Swaps in a 63-residue minibinder against a DUF1801 domain protein

The target was a DUF1801 domain-containing protein from Persicobacter, possibly only one domain of the full sequence.

Target sequence: MGSVHVDHWIAQRPAPQRQMFEELRYLIKSQSSDISEKISWSIPFFYFNGPLCYLKPDAEGGIAVSFMKGYLMDQTEFPLLEQQGRKQVRSILLQSVEEIASSNLEIYLQVAMSINAEK

Starting binder sequence: SKLEELRRRFREAVREESLIDLAELGEAIQREMAIASGELRRKLQELYDAASRAFEEIDRRNQ

In silico complex, binder last:
Amino acid sequence: MGSVHVDHWIAQRPAPQRQMFEELRYLIKSQSSDISEKISWSIPFFYFNGPLCYLKPDAEGGIAVSFMKGYLMDQTEFPLLEQQGRKQVRSILLQSVEEIASSNLEIYLQVAMSINAEK
Amino acid sequence: SKLEELRRRFREAVREESLIDLAELGEAIQREMAIASGELRRKLQELYDAASRAFEEIDRRNQ
């Protein structure tokens, strides 16, 4: 269930979102060679010492990057995180490739990875 | 049994509304399905599908 399944999933997205999904996928995987990806429950999941984050289209045509343990990331230091009524997961809502580039998502990912590694 | 352990984890994850526990449970179920056959595999698949539905329901609340 390696990258070919994620390739196919992204190819099935509406054209405006495909570039964003590929950029996010590349950015996440570039943080470590130990990050694995697969489609679980019809969406892409990424793993680093357990479930790390998942990508999901949002209702307004953007993409949510959802951190499994986002509740452990201080929102005053990580202000893009949104709870949306969930106990553990926090999401960053991104509407364009330009927003991905300006988000400092790498810092969010590295802290999330550190949290998973502390087990 | 392993199936009974996974079913207990499912009930606890749903009770706590823990998306983390559901995601970890999904991985554990898939590992067991990879080495199971027959009726056991079918029951594991049913549990996997239930975990998928529970994850989706909890994740979309209060959008």
């Amino acid at each position: 269930m390696g990258s070919v399944h994620v390739d196919h999933w992204i190819a099935q997205r509406p054209a405006p979102q495909r570039q964003m999904f590929e950029e996010l996928r590349y950015l996440i995987k570039s943080q470590s060679s130990d990050i694995s990806e697969k489609i679980s429950w019809s969406i892409p999941f990424f793993y680093f010492n357990g479930p790390l984050c998942y990508l999901k289209p949002d209702a307004e045509g953007g993409i949510a990057v959802s951190f499994m343990k986002g509740y452990l990331m201080d929102q005053t230091e990580f202000p893009l995180l949104e709870q949306q009524g969930r106990k553990q997961v926090r999401s960053i809502l991104l509407q364009s490739v330009e927003e991905i580039a300006s988000s400092n998502l790498e810092i969010y990912l590295q802290v999330a990875m550190s949290i998973n590694a502390e087990k | 049994s392993k199936l009974e352990e996974l079913r207990r984890r499912f009930r606890e994850a749903v009770r706590e509304e823990s998306l983390i526990d559901l995601a970890e449970l999904g991985e554990a179920i898939q590992r067991e399905m990879a080495i199971a056959s027959g009726e056991l595999r079918r029951k594991l698949q049913e549990l996997y599908d239930a975990a998928s539905r529970a994850f989706e329901e909890i994740d979309r609340r209060n959008q």

Nothing here was measured at the bench: the structures, and every statement about better or worse binding, are computer predictions.

The first mutant carried two swaps in the binder: Leu19Tyr, at the start of the second helix, and Arg61Leu, in the loop near the chain's end. According to the prediction, the pair made the binder much worse at holding the target. Leu19 had packed against the target's Arg86 and Val89, while its backbone hydrogen-bonded to Gln88. Tyr19 kept Val89 and the backbone bond but exchanged Arg86 for Tyr54. Arg61 had only brushed Gln84, and Leu61 found no lasting contact. Binder residues Glu16, Ala23 and Ala51 also each lost a contact. Tyrosine's extra bulk may have disturbed the fit, though the two swaps were not separated. The starting design remained the incumbent.

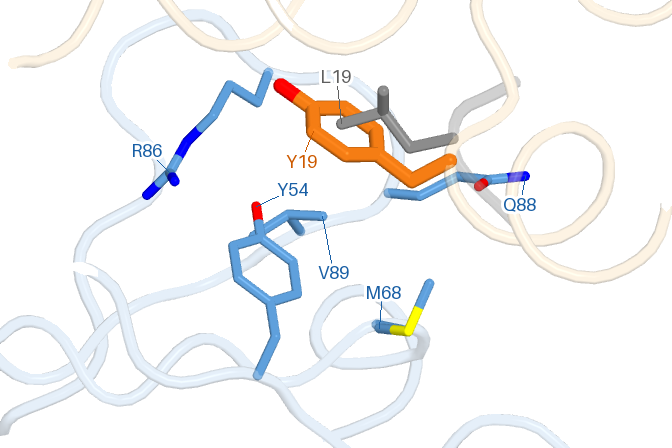
Close-up of Leu19Tyr, with the old side chain in gray, the new one in orange, and the target's Tyr54, Met68, Arg86, Gln88 and Val89 in blue. Throughout, dashed lines are the polar contacts of just the one model drawn; the text goes by what most predictions agree on, which may be fewer bonds.

The second mutant had one swap, Glu24Asp, on the second helix. So, the Glu24Asp variant versus the incumbent: the variant was predicted to bind more weakly. Glu24 had lain against the target's Pro51, and Asp24 hardly reached it. Binder Ala23 lost its contact with Pro51 too, while binder Glu56 gained a salt bridge with the target's Lys56. Aspartate has the same charge but a shorter side chain, so lost reach is the likely reason. The incumbent stayed.

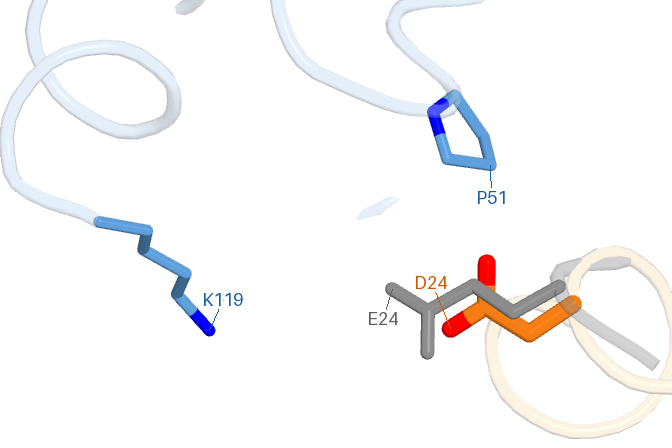
Close-up of Glu24Asp, with the target's Pro51 and Lys119.

Another mutant paired Ile20Leu with Leu22Val, both on the second helix. In this variant, the predicted interaction with the target was greatly weakened. Ile20 had packed on the target's Met68, Lys69 and Gln88, with a backbone hydrogen bond to Gln88. Leu20 kept Met68 and Lys69 but lost Gln88 entirely. Val22 picked up Trp41, which Leu22 had only grazed. Binder Leu19 lost its own backbone bond to Gln88, and Glu17 its contact with Lys87. The change in side-chain shape at position 20 may have upset this edge of the interface, but the pair leaves the blame shared. Neither swap was kept.

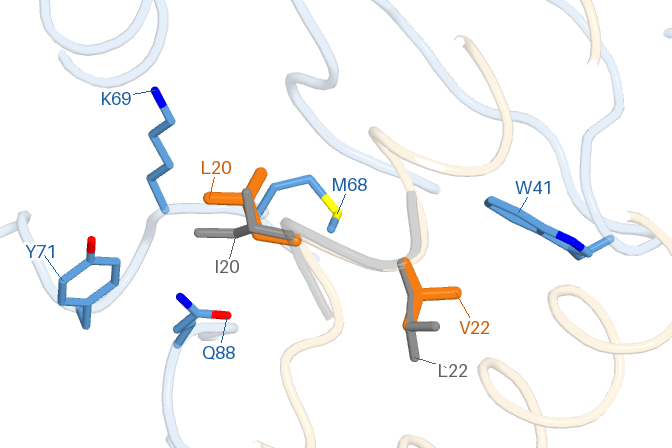
Close-up of Ile20Leu and Leu22Val, with the target's Trp41, Met68, Lys69, Tyr71 and Gln88.

Ser18Asp, in the loop before the second helix, was tried with Ile58Glu, near the end of the third. With both swaps, the binder was predicted to rank far below the incumbent. Asp18 still hydrogen-bonded to the target's Gln88, as Ser18 had. Ile58 had only skimmed Arg86, and Glu58 made no steady contact. These small changes do not explain so large a drop. The incumbent was unchanged.

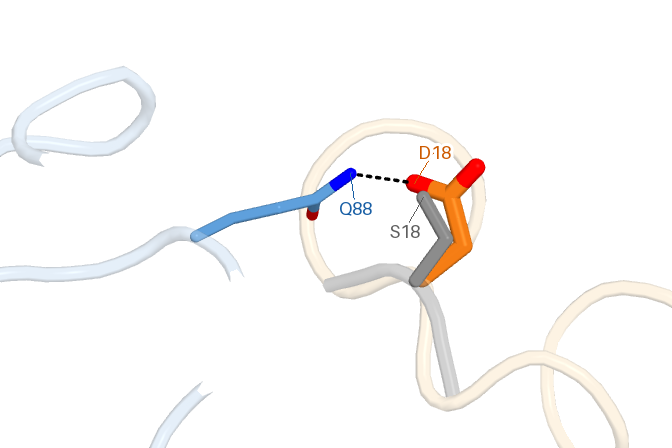
Close-up of Ser18Asp, with the target's Gln88.

Phe55Gln was a single swap on the third helix. According to the prediction, it made the binder much worse at holding the target. Phe55 had packed against three aromatic residues of the target, Trp41, Phe45 and Tyr54. The variant's bound structure was too uncertain to say what Gln55 touched. Glutamine is polar and not aromatic, so it probably could not replace phenylalanine in that greasy setting. Phe55 was retained.

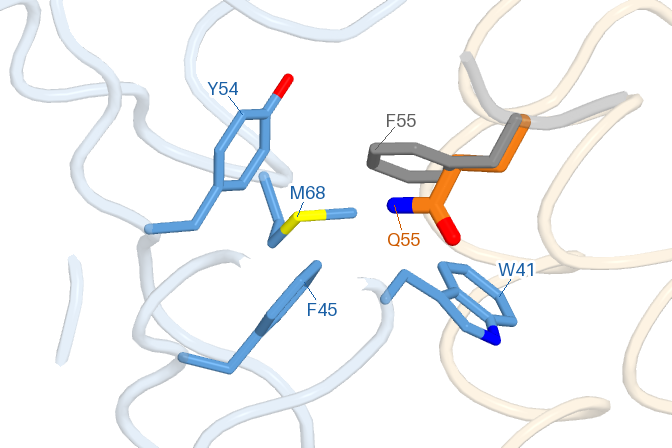
Close-up of Phe55Gln, the variant laid onto the earlier design's pose, with the target's Trp41, Phe45, Tyr54 and Met68.

Glu27Asp, on the second helix, was combined with Arg61Met, in the last loop. So, this double variant versus the incumbent: the variant was predicted to bind more tightly. Asp27 kept everything Glu27 had made: a salt bridge with the target's Lys38, and a hydrogen bond to and packing on Tyr47. Met61, where Arg61 had merely brushed Gln84, packed on Gln84, Arg86, Ser91 and Leu93. Binder Ala23 lost Pro51. The new contacts hint that an uncharged, greasy side chain suited position 61, but the two swaps were never tested apart. Both were carried forward in the new incumbent.

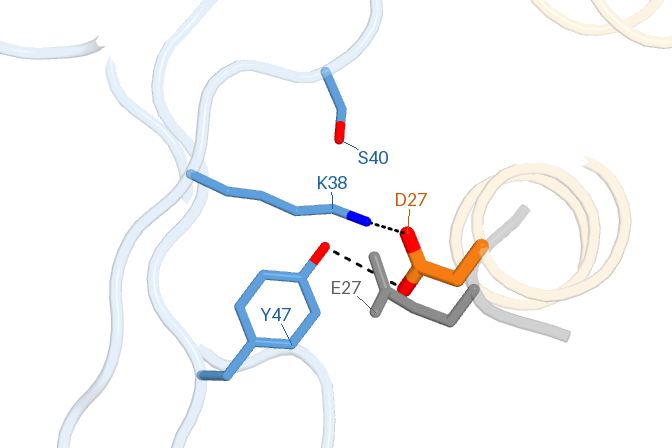
Close-up of Glu27Asp, with the target's Lys38, Ser40 and Tyr47.

On that background, Ser52Glu on the third helix was paired with Gln63Phe at the last residue. In this variant, the predicted interaction with the target was strengthened. Glu52 packed on the target's Trp41 just as Ser52 had. Gln63 had made no steady contact, whereas Phe63 lay against Ala64, Glu82, Gln84, Ser91 and Leu93. The added greasy surface may have helped, although the pair does not prove it. Both swaps joined the incumbent.

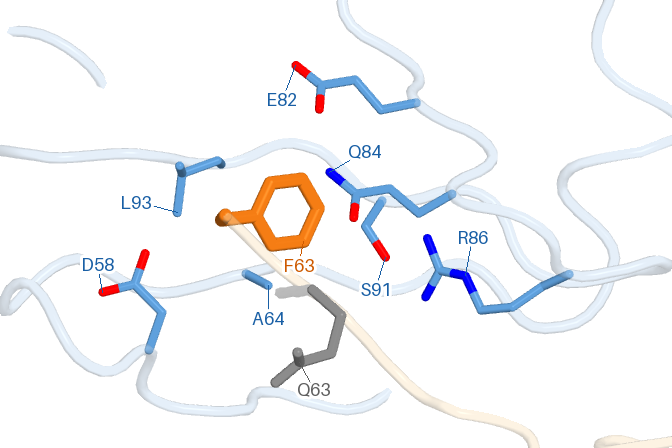
Close-up of Gln63Phe, the old binder laid onto the new pose, with the target's Asp58, Ala64, Glu82, Gln84, Arg86, Ser91 and Leu93.

Asn62Gln changed the loop residue between those two positions, 61 and 63. With it, the binder was predicted to rank alongside the incumbent. The backbone of Asn62 had hydrogen-bonded to the target's Gln84; Gln62 kept only a loose touch there, and Phe63 lost Ser91. That backbone bond seems to have counted for little. The incumbent stood.

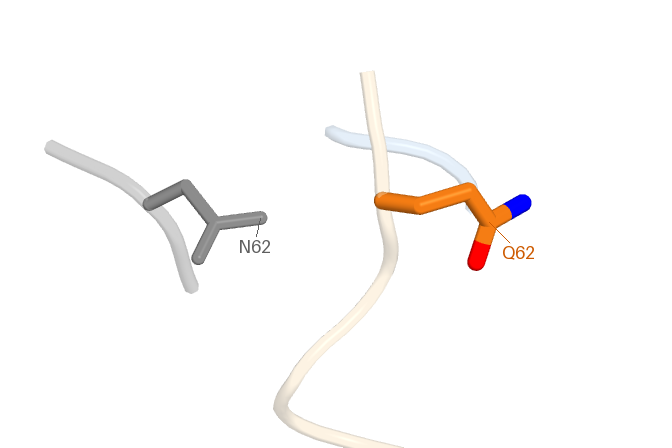
Close-up of Asn62Gln, the old binder laid onto the new pose, with no target residue close enough to be drawn.

Asp59Asn, in the loop after the third helix, came with Phe63Arg at the chain's end. According to the prediction, the two swaps made the binder much worse at holding the target. Asp59 had formed salt bridges with the target's Lys56 and Arg86, hydrogen-bonded to and packed on Tyr54, and made a backbone hydrogen bond to Lys56. Asn59 kept only hydrogen bonds, to Tyr54 and Arg86. Arg63 lost all of Phe63's contacts. Losing the negative charge between two positive residues is a plausible cause, but the swaps came together. Neither was kept.

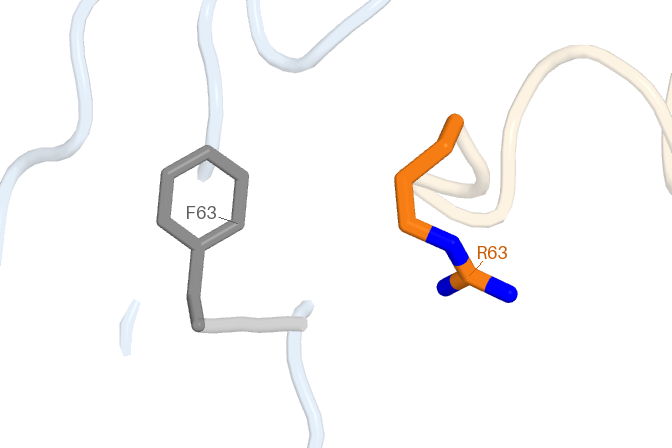
Close-up of Phe63Arg, the old binder laid onto the new pose, with no target residue close enough to be drawn.

Ala23Pro and Gln30Met both fell on the second helix. So, this variant versus the incumbent: the two were predicted to bind about the same. Ala23 had lightly touched the target's Trp41, Phe45 and Met68, and Pro23 packed on the first two. Met30, which cannot hydrogen-bond as glutamine does, lost the bond to Lys38. Binder Asp27 lost its contacts with Tyr47, and Glu24 lost Pro51, while Leu22 gained Trp41. Gains and losses may have balanced. The incumbent was unchanged.

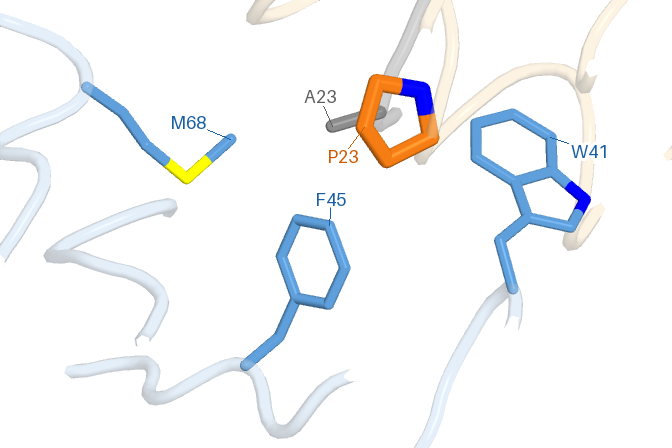
Close-up of Ala23Pro, with the target's Trp41, Phe45 and Met68.

Phe63Arg returned, this time beside Glu52His on the third helix. In this variant, the predicted interaction with the target was preserved at about the same strength. His52 packed on the target's Trp41 as Glu52 had, while Arg63 kept only a faint touch on Gln84. Phe63's contacts were therefore not clearly essential, which shifts suspicion for the earlier large loss toward Asp59Asn. The incumbent stayed in place.

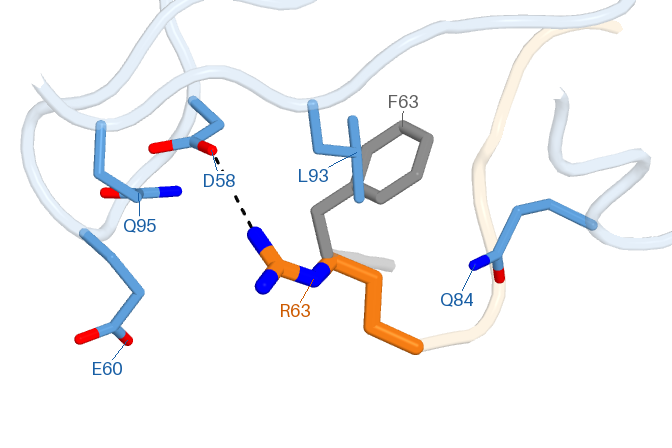
Close-up of Phe63Arg, the old binder laid onto the new pose, with the target's Asp58, Glu60, Gln84, Leu93 and Gln95.

Glu16Lys reversed a charge at the end of the first helix. With it, the binder was predicted to rank about level with the incumbent. The backbone of Glu16 had hydrogen-bonded to the target's Lys87, and Lys16 only grazed that residue. Phe63 also lost Gln84. Two positive side chains would repel if close, yet little seemed to depend on this spot. The swap was not adopted.

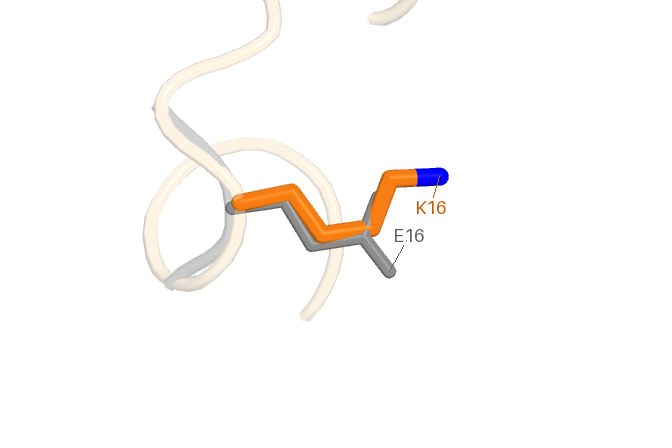
Close-up of Glu16Lys, with no target residue close enough to be drawn.

Leu22Ile and Glu24Gln were made together on the second helix. According to the prediction, they made the binder neither better nor worse, to within a small margin. Ile22 packed on the target's Trp41, which Leu22 had only brushed, and Gln24 packed on Pro51 as Glu24 had. Glutamine matches glutamate's length without its charge, so reach probably mattered more than charge at position 24. The incumbent stood.

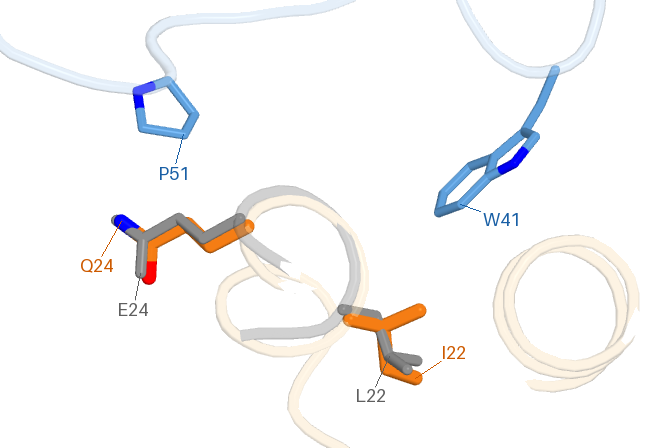
Close-up of Glu24Gln and Leu22Ile, with the target's Trp41 and Pro51.

Glu17Thr was a single swap in the loop after the first helix. So, the Glu17Thr variant versus the incumbent: they were predicted to bind about equally. Glu17 had packed on the target's Lys87; the shorter, uncharged Thr17 scarcely met it, and Phe63 lost Ser91. The contact with Lys87 was apparently dispensable. Glu17 remained.

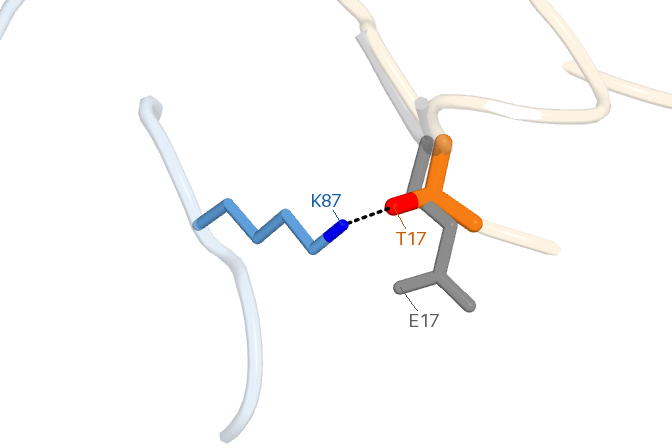
Close-up of Glu17Thr, with the target's Lys87.

Glu52Ile, on the third helix, was joined with Met61Trp, in the last loop. In this variant, the predicted interaction with the target was greatly weakened. Ile52 still packed on the target's Trp41. Trp61 kept Met61's contacts with Ala64 and Arg86 and added Gln84 and Ser91. Elsewhere, however, binder Asp27 lost its packing on Tyr47, Gln30 its bond to Lys38, and Tyr48 its bond to Trp41. Tryptophan's bulk may have strained the fit, but the pair leaves this open. Neither swap was kept.

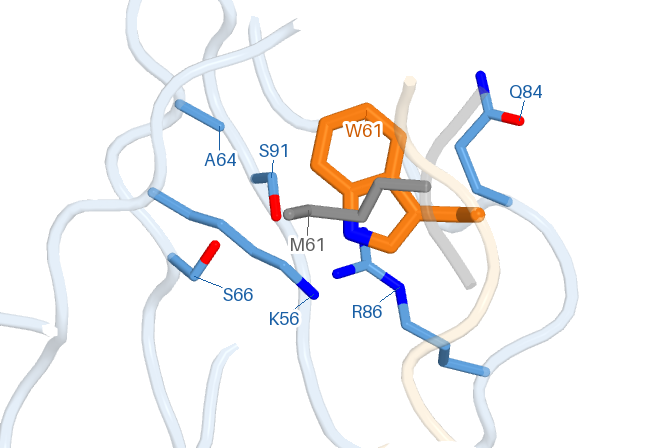
Close-up of Met61Trp, with the target's Lys56, Ala64, Ser66, Gln84, Arg86 and Ser91.

Ala23Val was a single swap on the second helix. With it, the binder was predicted to rank above the incumbent. Ala23 had only lightly touched the target's Trp41, Phe45 and Met68, whereas Val23 packed on Phe45, Pro51 and Met68. Phe63 lost Ser91. Valine's larger greasy side chain probably filled this spot better than alanine's. The swap was adopted.

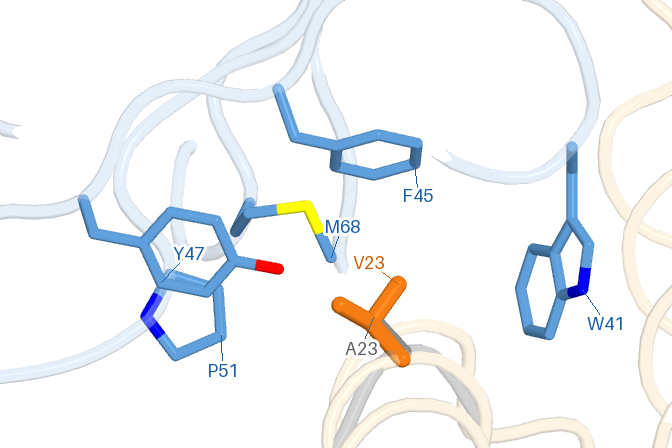
Close-up of Ala23Val, with the target's Trp41, Phe45, Tyr47, Pro51 and Met68.

That mutant was the overall best, predicted to be far better than the starting design. It carried Ala23Val, Glu27Asp, Ser52Glu, Arg61Met and Gln63Phe.

Best binder sequence: SKLEELRRRFREAVREESLIDLVELGDAIQREMAIASGELRRKLQELYDAAERAFEEIDRMNF

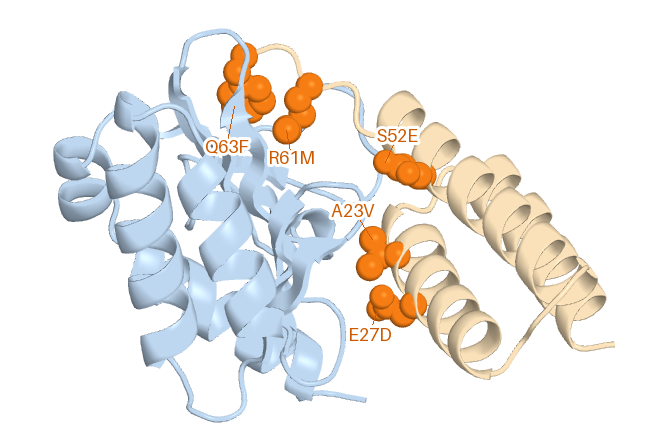
The whole final complex, target in pale blue and binder in pale orange, with the side chains that differ from the start as orange spheres.

For this target, the predictions favored a greasy center with charge around it. Phe55 should stay aromatic against Trp41, Phe45 and Tyr54; glutamine there was costly. Position 23 rewarded valine, a modest greasy side chain beside Phe45, Pro51 and Met68. Leu19 and Ile20 are best left alone, since the pairs that altered them fell far behind. An acid at position 27 suits Lys38 and Tyr47, and Asp59 suits Lys56 and Arg86, though its loss was tested only alongside another swap. Position 24 wants length to reach Pro51, with or without charge. In the last loop, methionine at 61 and phenylalanine at 63 came in with improvements, but arginine at 63 was tolerated once, and tryptophan at 61 belonged to a poor pair. Positions 16, 17 and 62 accepted their single swaps with little change. The main things to avoid are a polar residue at 55, a shortened side chain at 24 and, with less certainty, extra bulk at 19 or 61 and the loss of negative charge at 59.